The target was the HPt domain-containing protein from Monoglobus pectinilyticus.

Target sequence: MTIIEFWDELGIDKDEVSARFVGNMDLAAKCTMKYIDDNTFNELQTAMAEQNYSGIEIAAHTLKGVAGNLGFSEIQKIGQRMVDNVRANIYDSLDEDFEKLKIEQKKVCELAKQL

Starting nanobody, numbered sequentially along the chain: QVQLVETGGGLVQTGGSLRLSCKASGRLDGDYVSGWFRQAPGKERDFVAKIKWSNGSTTYADSVKGRFTISRDNASNMVYLLMNNLKPEDTAVYYCAAALDLLSDLEDEEYYLYWGQGTQVTVSS

Modelled complex:
């Protein structure tokens, strides 16, 4: 599957993400495939299991930044919400948000394997 | 649309120092990594140093570690390479570059989206 077909399947704004990569479609695909192997999601999962709120903030902040640049807007939105809540010392919605994030992460990673 | 312009190259004697500057015409923010690469005559372009804009984290090639320092100034949108104890082997065209901060290993030049035109550094014996 091409990176353009990948963006289409996910409803990603192709013009916006293509512009970030200066039209370099091969680099966009390489970076999207590298997202599958990035350890940030696993770090977030570990921090959630340990109730390490500082670790949750750091990993969620990293994840939202990478996801946003790759066009994964729902992951970015959930990650930003988790960061904002930790900074405000609001912890009661983190489990629900993380469950939603896992669903989106699985969807993106399963499709990215076909690149 | 980020344009990068290097300055500060020149001729220096062995053991001397130079500071290279890289000005970005577009905004580099926490989504970016800036790097320096160099190309010696007849050689491939090699990684020198990188800095994350988000937190200032730095990485250096082994050949320059302890002699070179990369730094950034968020207010002026500048990246610097301070080169101390220069050797003839450091003679090269030095390029400033920028990449999206998406990968832990941004030492490979193919991941860099924006490049300056380069500045010559010549180290005489």

All structures and binding effects here were computed rather than measured, so they could be mistaken.

## Design 1: positions 53 and 101

Swapping the binder's tryptophan 53 and aspartate 101 both to phenylalanine gave worse predicted binding than the start. Trp53 in CDR2 had made no lasting contact, and Asp101 in CDR3 had only grazed the target's Val66. The variant could not be placed reliably, and those sparse contacts did not explain why.

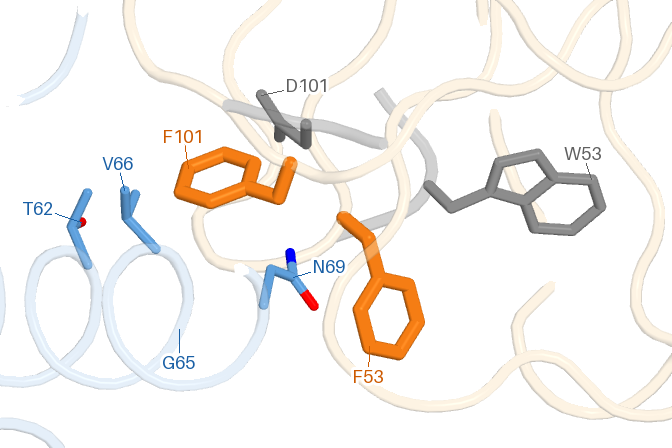
Tryptophan 53 and aspartate 101 to phenylalanine near the target's Thr62, Val66 and Asn69, with old side chains gray, new ones orange and target residues blue. The close-ups each come from a single predicted structure, whose polar contacts are dashed; only those that persist from model to model count as bonds in the text.

## Design 2: position 31

In CDR1, aspartate 31 to glutamate left the predicted affinity about unchanged. Asp31 had rested against the target's Asn69, which the longer glutamate only brushed. Meanwhile, the binder's Asp101 gained a backbone hydrogen bond with Asn69, and its Leu103 reached the target's Asp38. These shifts may have balanced out, and the start remained the best design so far.

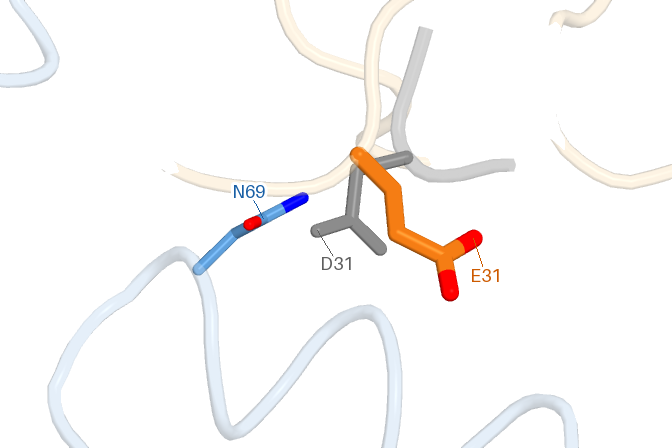
Aspartate 31 to glutamate beside the target's Asn69.

## Design 3: positions 100 and 113

The mutant with leucine 100 to threonine and leucine 113 to glycine was expected to bind far less avidly than the best design so far. Both CDR3 leucines had lain against the target's Phe21, with Leu100 also touching Arg20, and Leu113 touching Val22 and Leu27. No dependable complex emerged. A small polar side chain and a glycine probably left too little to cover this greasy patch.

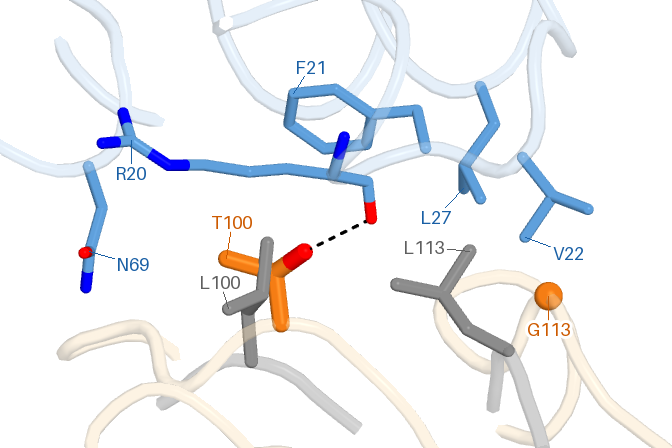
Leucine 100 to threonine and leucine 113 to glycine by the target's Arg20, Phe21, Val22 and Leu27.

## Design 4: positions 100 and 110

Here's what leucine 100 to aspartate and glutamate 110 to aspartate did: they sharply lowered the predicted affinity. The binding geometry became uncertain. The first swap put a charge where leucine had met the target's Phe21, and the second shortened the side chain that formed a salt bridge with its Lys30. Either could have hurt, though burying a carboxylate against an aromatic ring seemed the likelier cost.

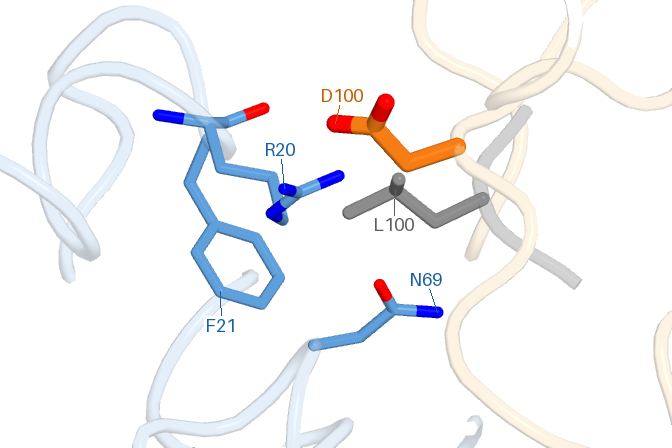
Leucine 100 to aspartate near the target's Arg20, Phe21 and Asn69.

## Design 5: positions 101 and 102

Against the best design so far, aspartate 101 and leucine 102 both to tyrosine came out worse in the prediction. Asp101 had hardly touched the target, but Leu102 had nestled among its Phe21, Cys31, Val66, Asn69 and Leu70. With no trustworthy placement for the variant, I could only infer that a tyrosine ring was too large for that mostly hydrophobic pocket.

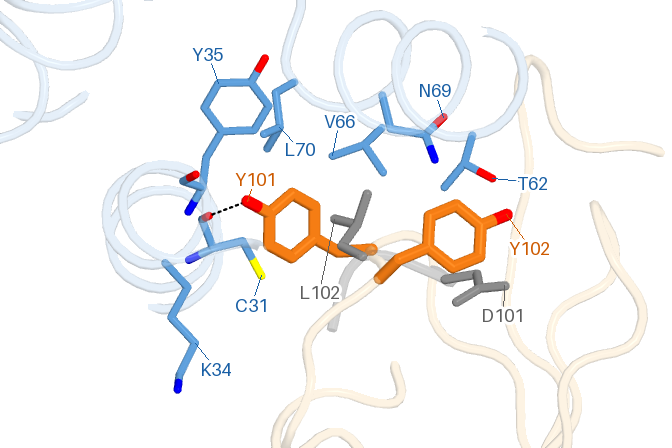
Aspartate 101 and leucine 102 to tyrosine near the target's Cys31, Val66, Asn69 and Leu70.

## Design 6: positions 101 and 103

Within CDR3, aspartate 101 to valine and leucine 103 to arginine decreased the computed affinity. Leu103 had leaned on the target's Lys34, so arginine may have brought two positive charges together, although the modelled complex was too uncertain to tell. Asp101 had now been replaced in three weaker designs, but never alone, so its role stayed open.

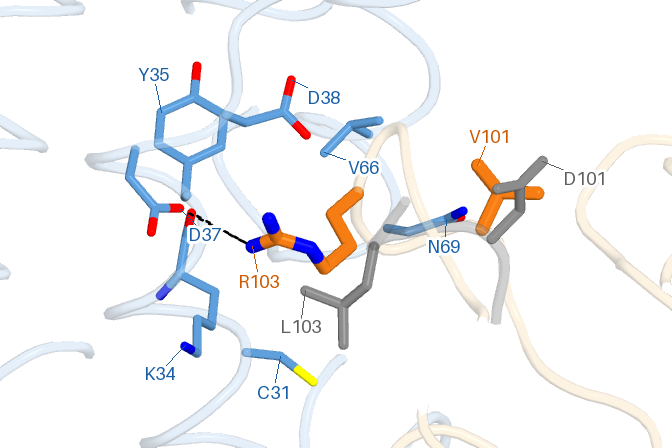
Aspartate 101 to valine and leucine 103 to arginine near the target's Lys34, Asp38 and Val66.

## Design 7: positions 111 and 113

With tyrosine 111 to lysine and leucine 113 to asparagine, the binder was predicted to hold the target much more weakly than the best design so far. Tyr111 had covered the target's Leu27 and Cys31, and Leu113 its Phe21, Val22 and Leu27. No clear binding mode remained, plausibly because charged and polar groups shed water at a cost that a nonpolar surface cannot repay.

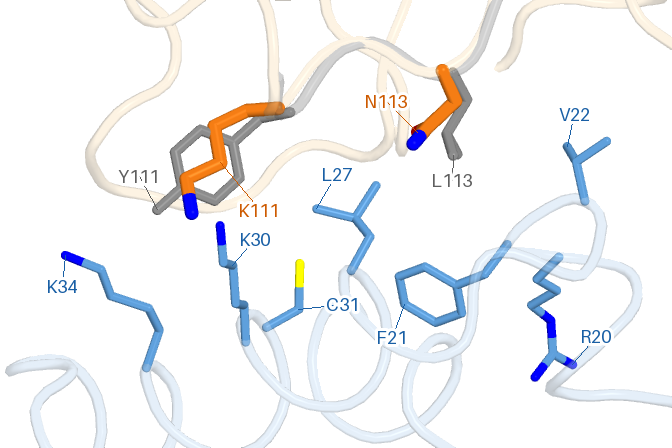
Tyrosine 111 to lysine and leucine 113 to asparagine, laid onto the earlier design's pose by the target's Phe21, Leu27 and Cys31.

## Design 8: positions 102 and 103

Together, leucine 102 to valine and leucine 103 to methionine raised the predicted affinity. Val102 kept only the target's Cys31 and Leu70 from leucine's wider set of partners, while flexible Met103 kept Lys34 and added Cys31. New backbone hydrogen bonds linked the binder's Asp31 and Asp101 to the target's Asn69, and its Ser104 to the target's Asp38. The pair may have let the loop settle more snugly. Both swaps were carried forward.

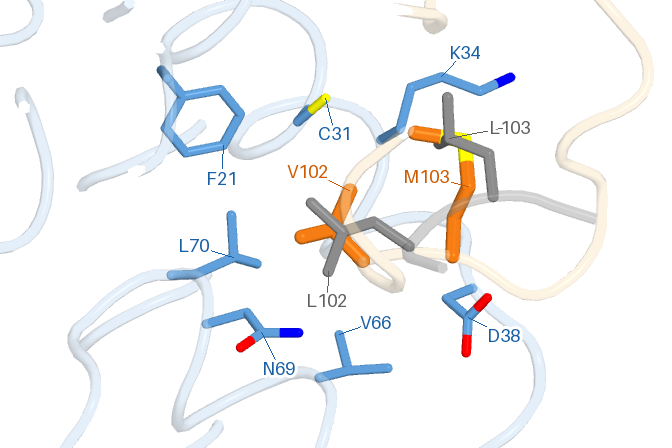
Leucine 102 to valine and leucine 103 to methionine by the target's Cys31, Lys34 and Leu70.

## Design 9: position 113

Compared with the new best design so far, leucine 113 to proline was modelled as worse. Leucine had contacted the target's Phe21 and Leu27, whereas proline touched Val22 and Leu27 and lost Phe21. This lone swap suggested that position 113 needed a hydrophobic side chain long enough to reach the ring, consistent with the glycine and asparagine designs. Proline's backbone rigidity may also have contributed.

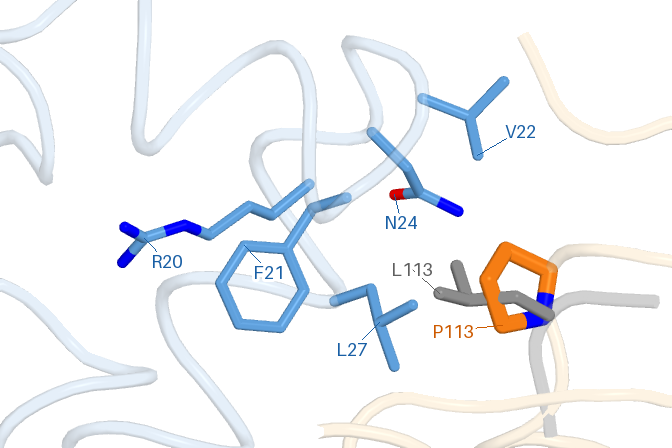
Leucine 113 to proline by the target's Phe21, Val22 and Leu27.

## Design 10: positions 105 and 110

Changing the binder's aspartate 105 and glutamate 110 both to tyrosine did not appreciably alter its predicted affinity. Position 105 lost a faint contact with the target's Lys34. Tyr110 gave up the salt bridge to the target's Lys30 but lay against that residue and Leu27. The binder's Val102 also picked up Asn69, and its Tyr111 picked up Lys30. Packing apparently could substitute for the charge pair, but neither swap was kept.

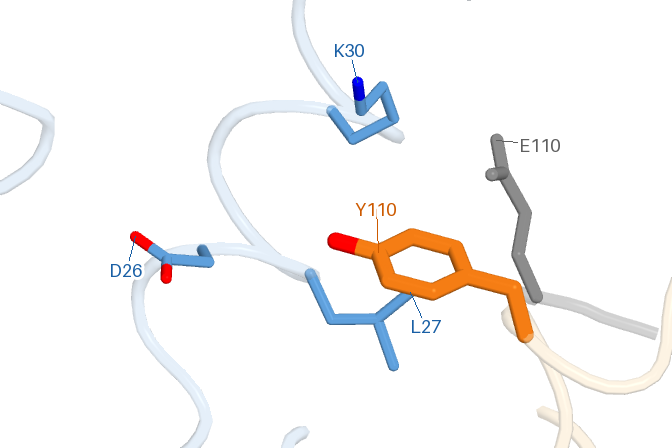
Glutamate 110 to tyrosine near the target's Asp26, Leu27 and Lys30.

## Design 11: positions 31 and 104

The mutant carrying aspartate 31 to arginine and serine 104 to asparagine was expected to bind more avidly than the best design so far. The contacts offered little explanation. Arg31 kept the backbone hydrogen bond with the target's Asn69 but sat near the like-charged Arg20. Asn104 lost serine's hydrogen bonds with the target's Asp38 and only skimmed Asp38 and Thr40. The one gain elsewhere was the binder's Val102 touching Asn69. Both swaps were carried forward.

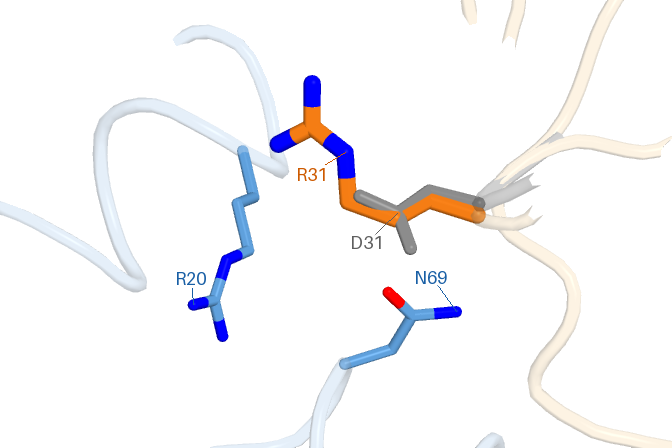
Aspartate 31 to arginine near the target's Arg20 and Asn69.

## Design 12: positions 103 and 109

Returning methionine 103 to leucine, along with glutamate 109 to proline, lowered the predicted affinity. Met103 had lain against the target's Cys31 and Lys34, but leucine shifted to Asp38 and Val66. Unbranched methionine perhaps fitted the first site better. Position 109 had no persistent contact either way, though proline could have reshaped CDR3.

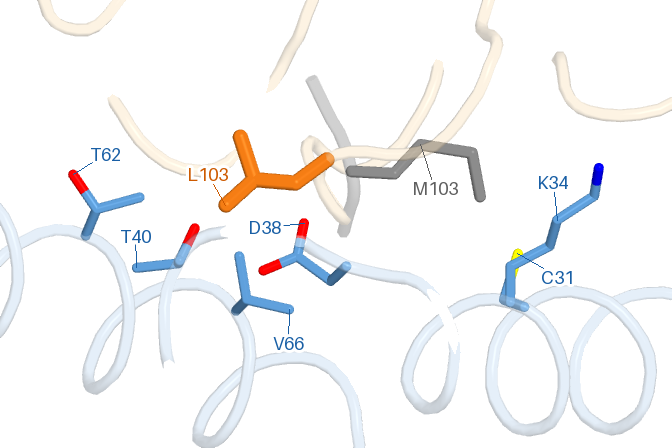
Methionine 103 to leucine among the target's Cys31, Lys34, Asp38 and Val66.

## Design 13: positions 31 and 100

Next to the best design so far, arginine 31 to threonine with leucine 100 to phenylalanine was far worse in the prediction. Thr31 touched the target's Gly65 and hydrogen-bonded to Asn69, while Phe100 kept Phe21 but traded Arg20 for Asn69. Elsewhere, the binder's Asp101 and Val102 lost their contacts with Asn69, and its Tyr111 lost Leu27. The bulkier ring may have displaced CDR3, though the threonine could have shared the blame.

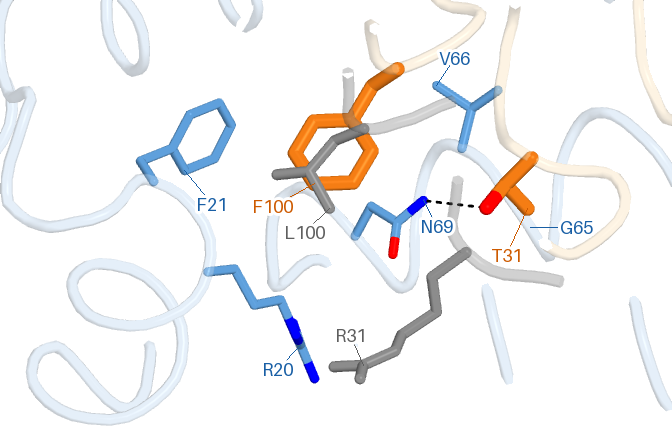
Arginine 31 to threonine and leucine 100 to phenylalanine near the target's Arg20, Phe21, Gly65 and Asn69.

## Design 14: position 52

Within CDR2, lysine 52 to arginine increased the computed affinity. Lysine had made no stable contact, while arginine just reached the target's Thr62 and Val66, and the binder's Val102 let go of Asn69. Arginine's longer reach and flat guanidinium group may have helped at the edge of the interface, but such light contacts were a thin explanation. The swap was kept.

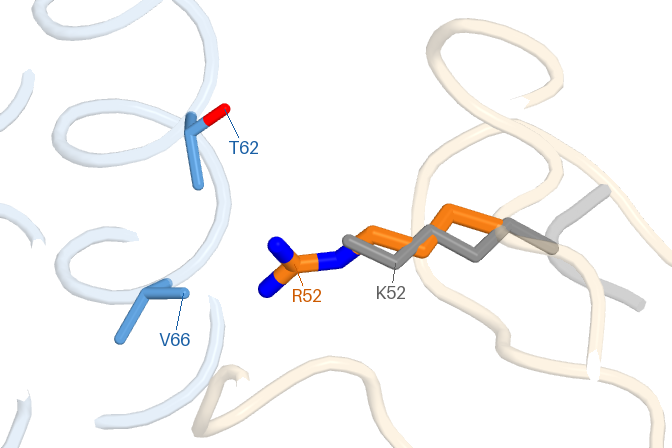
Lysine 52 to arginine near the target's Thr62 and Val66.

## Design 15: positions 110 and 111

The glutamate 110 to tyrosine and tyrosine 111 to histidine mutant was predicted to bind far less tightly than the best design so far. Glu110 had paired with the target's Lys30, and Tyr111 had covered Leu27 and Cys31. The variant found no convincing position. Since Tyr110 had been tolerated in design 10, suspicion fell on histidine, whose smaller, more polar ring would cover that surface poorly.

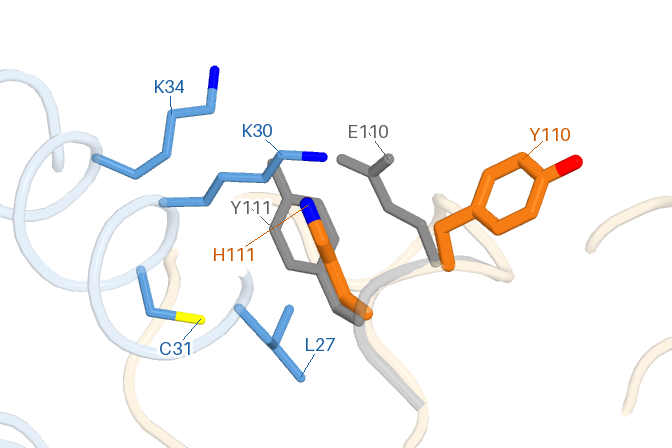
Glutamate 110 to tyrosine and tyrosine 111 to histidine, laid onto the earlier design's pose by the target's Leu27, Lys30 and Cys31.

## Design 16: positions 102 and 103

Here's what came of valine 102 to tryptophan and methionine 103 to glutamine: predicted affinity fell steeply. The old pair had enclosed the target's Cys31, with Val102 also on Leu70 and Met103 on Lys34. The new complex could not be modelled with confidence. Tryptophan probably overfilled the pocket, as tyrosine may have earlier, and glutamine put a polar amide at a site that had held hydrophobic side chains.

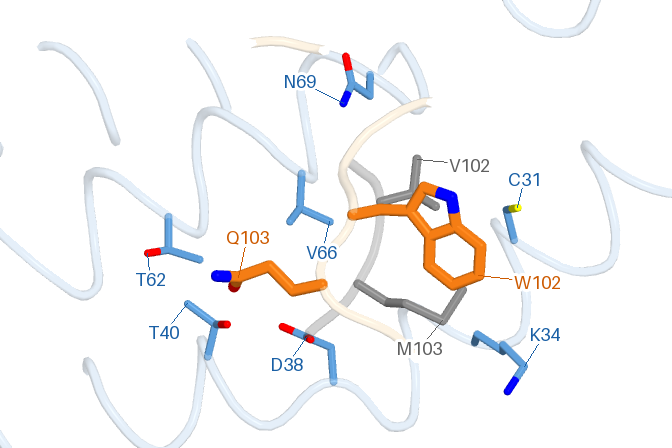
Valine 102 to tryptophan and methionine 103 to glutamine near the target's Cys31, Lys34 and Val66.

## Design 17: positions 28 and 29

Set against the best design so far, leucine 28 to isoleucine with aspartate 29 to asparagine was predicted to be better. Neither CDR1 position held a contact with the target before or after, but the nearby Arg31 gained packing against the target's Asn69. Any benefit was presumably indirect, through loop shape or the removal of a negative charge. Both swaps were kept.

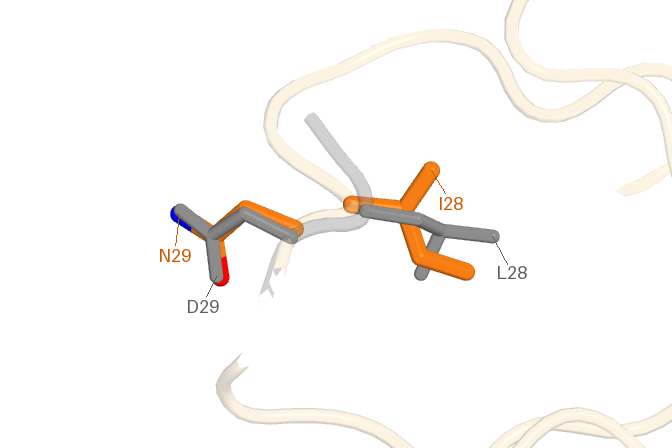
Leucine 28 to isoleucine and aspartate 29 to asparagine, with no target residue close enough to be drawn.

## The resulting binder and the target's preferences

Design 17 was the best overall, with a confidently modelled interface and far better predicted binding than the start. It carried Ile28, Asn29, Arg31, Arg52, Val102, Met103 and Asn104.

Final sequence: QVQLVETGGGLVQTGGSLRLSCKASGRINGRYVSGWFRQAPGKERDFVAKIRWSNGSTTYADSVKGRFTISRDNASNMVYLLMNNLKPEDTAVYYCAAALDVMNDLEDEEYYLYWGQGTQVTVSS

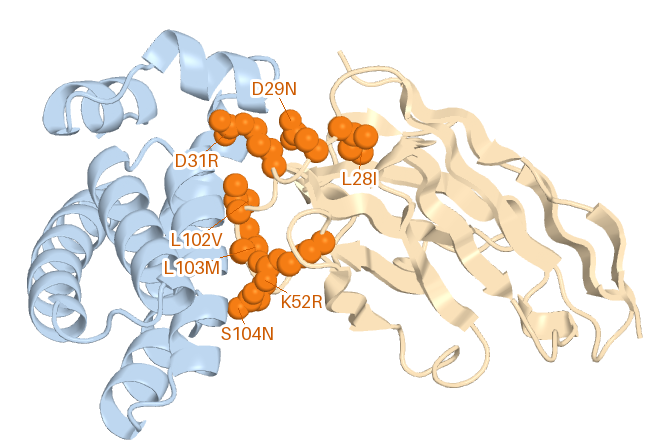
The whole final complex, with the target pale blue, the binder pale orange and side chains that differ from the start as orange spheres.

The predictions favored a hydrophobic CDR3 face of closely fitted side chains. Leu100 and Leu113 covered the target's Phe21, Tyr111 covered its Leu27 and Cys31, and Tyr114 met its Val22. Compact Val102 with flexible Met103 suited the target's surface around Cys31, Lys34 and Leu70.

Polar contacts framed that core. The binder's Arg31 and Asp101 made backbone hydrogen bonds with the target's Asn69, and Asn104 ended up hydrogen-bonded to the target's Asp38, Asn39 and Thr40. Arginine was preferred over lysine at binder position 52, while the salt bridge from Glu110 looked dispensable.

Although most evidence came from paired swaps, the predictions argued for keeping Asp101 and avoiding large aromatics at binder positions 100 and 102, proline or glycine at 113, and charged or more polar replacements at 100, 103, 111 and 113.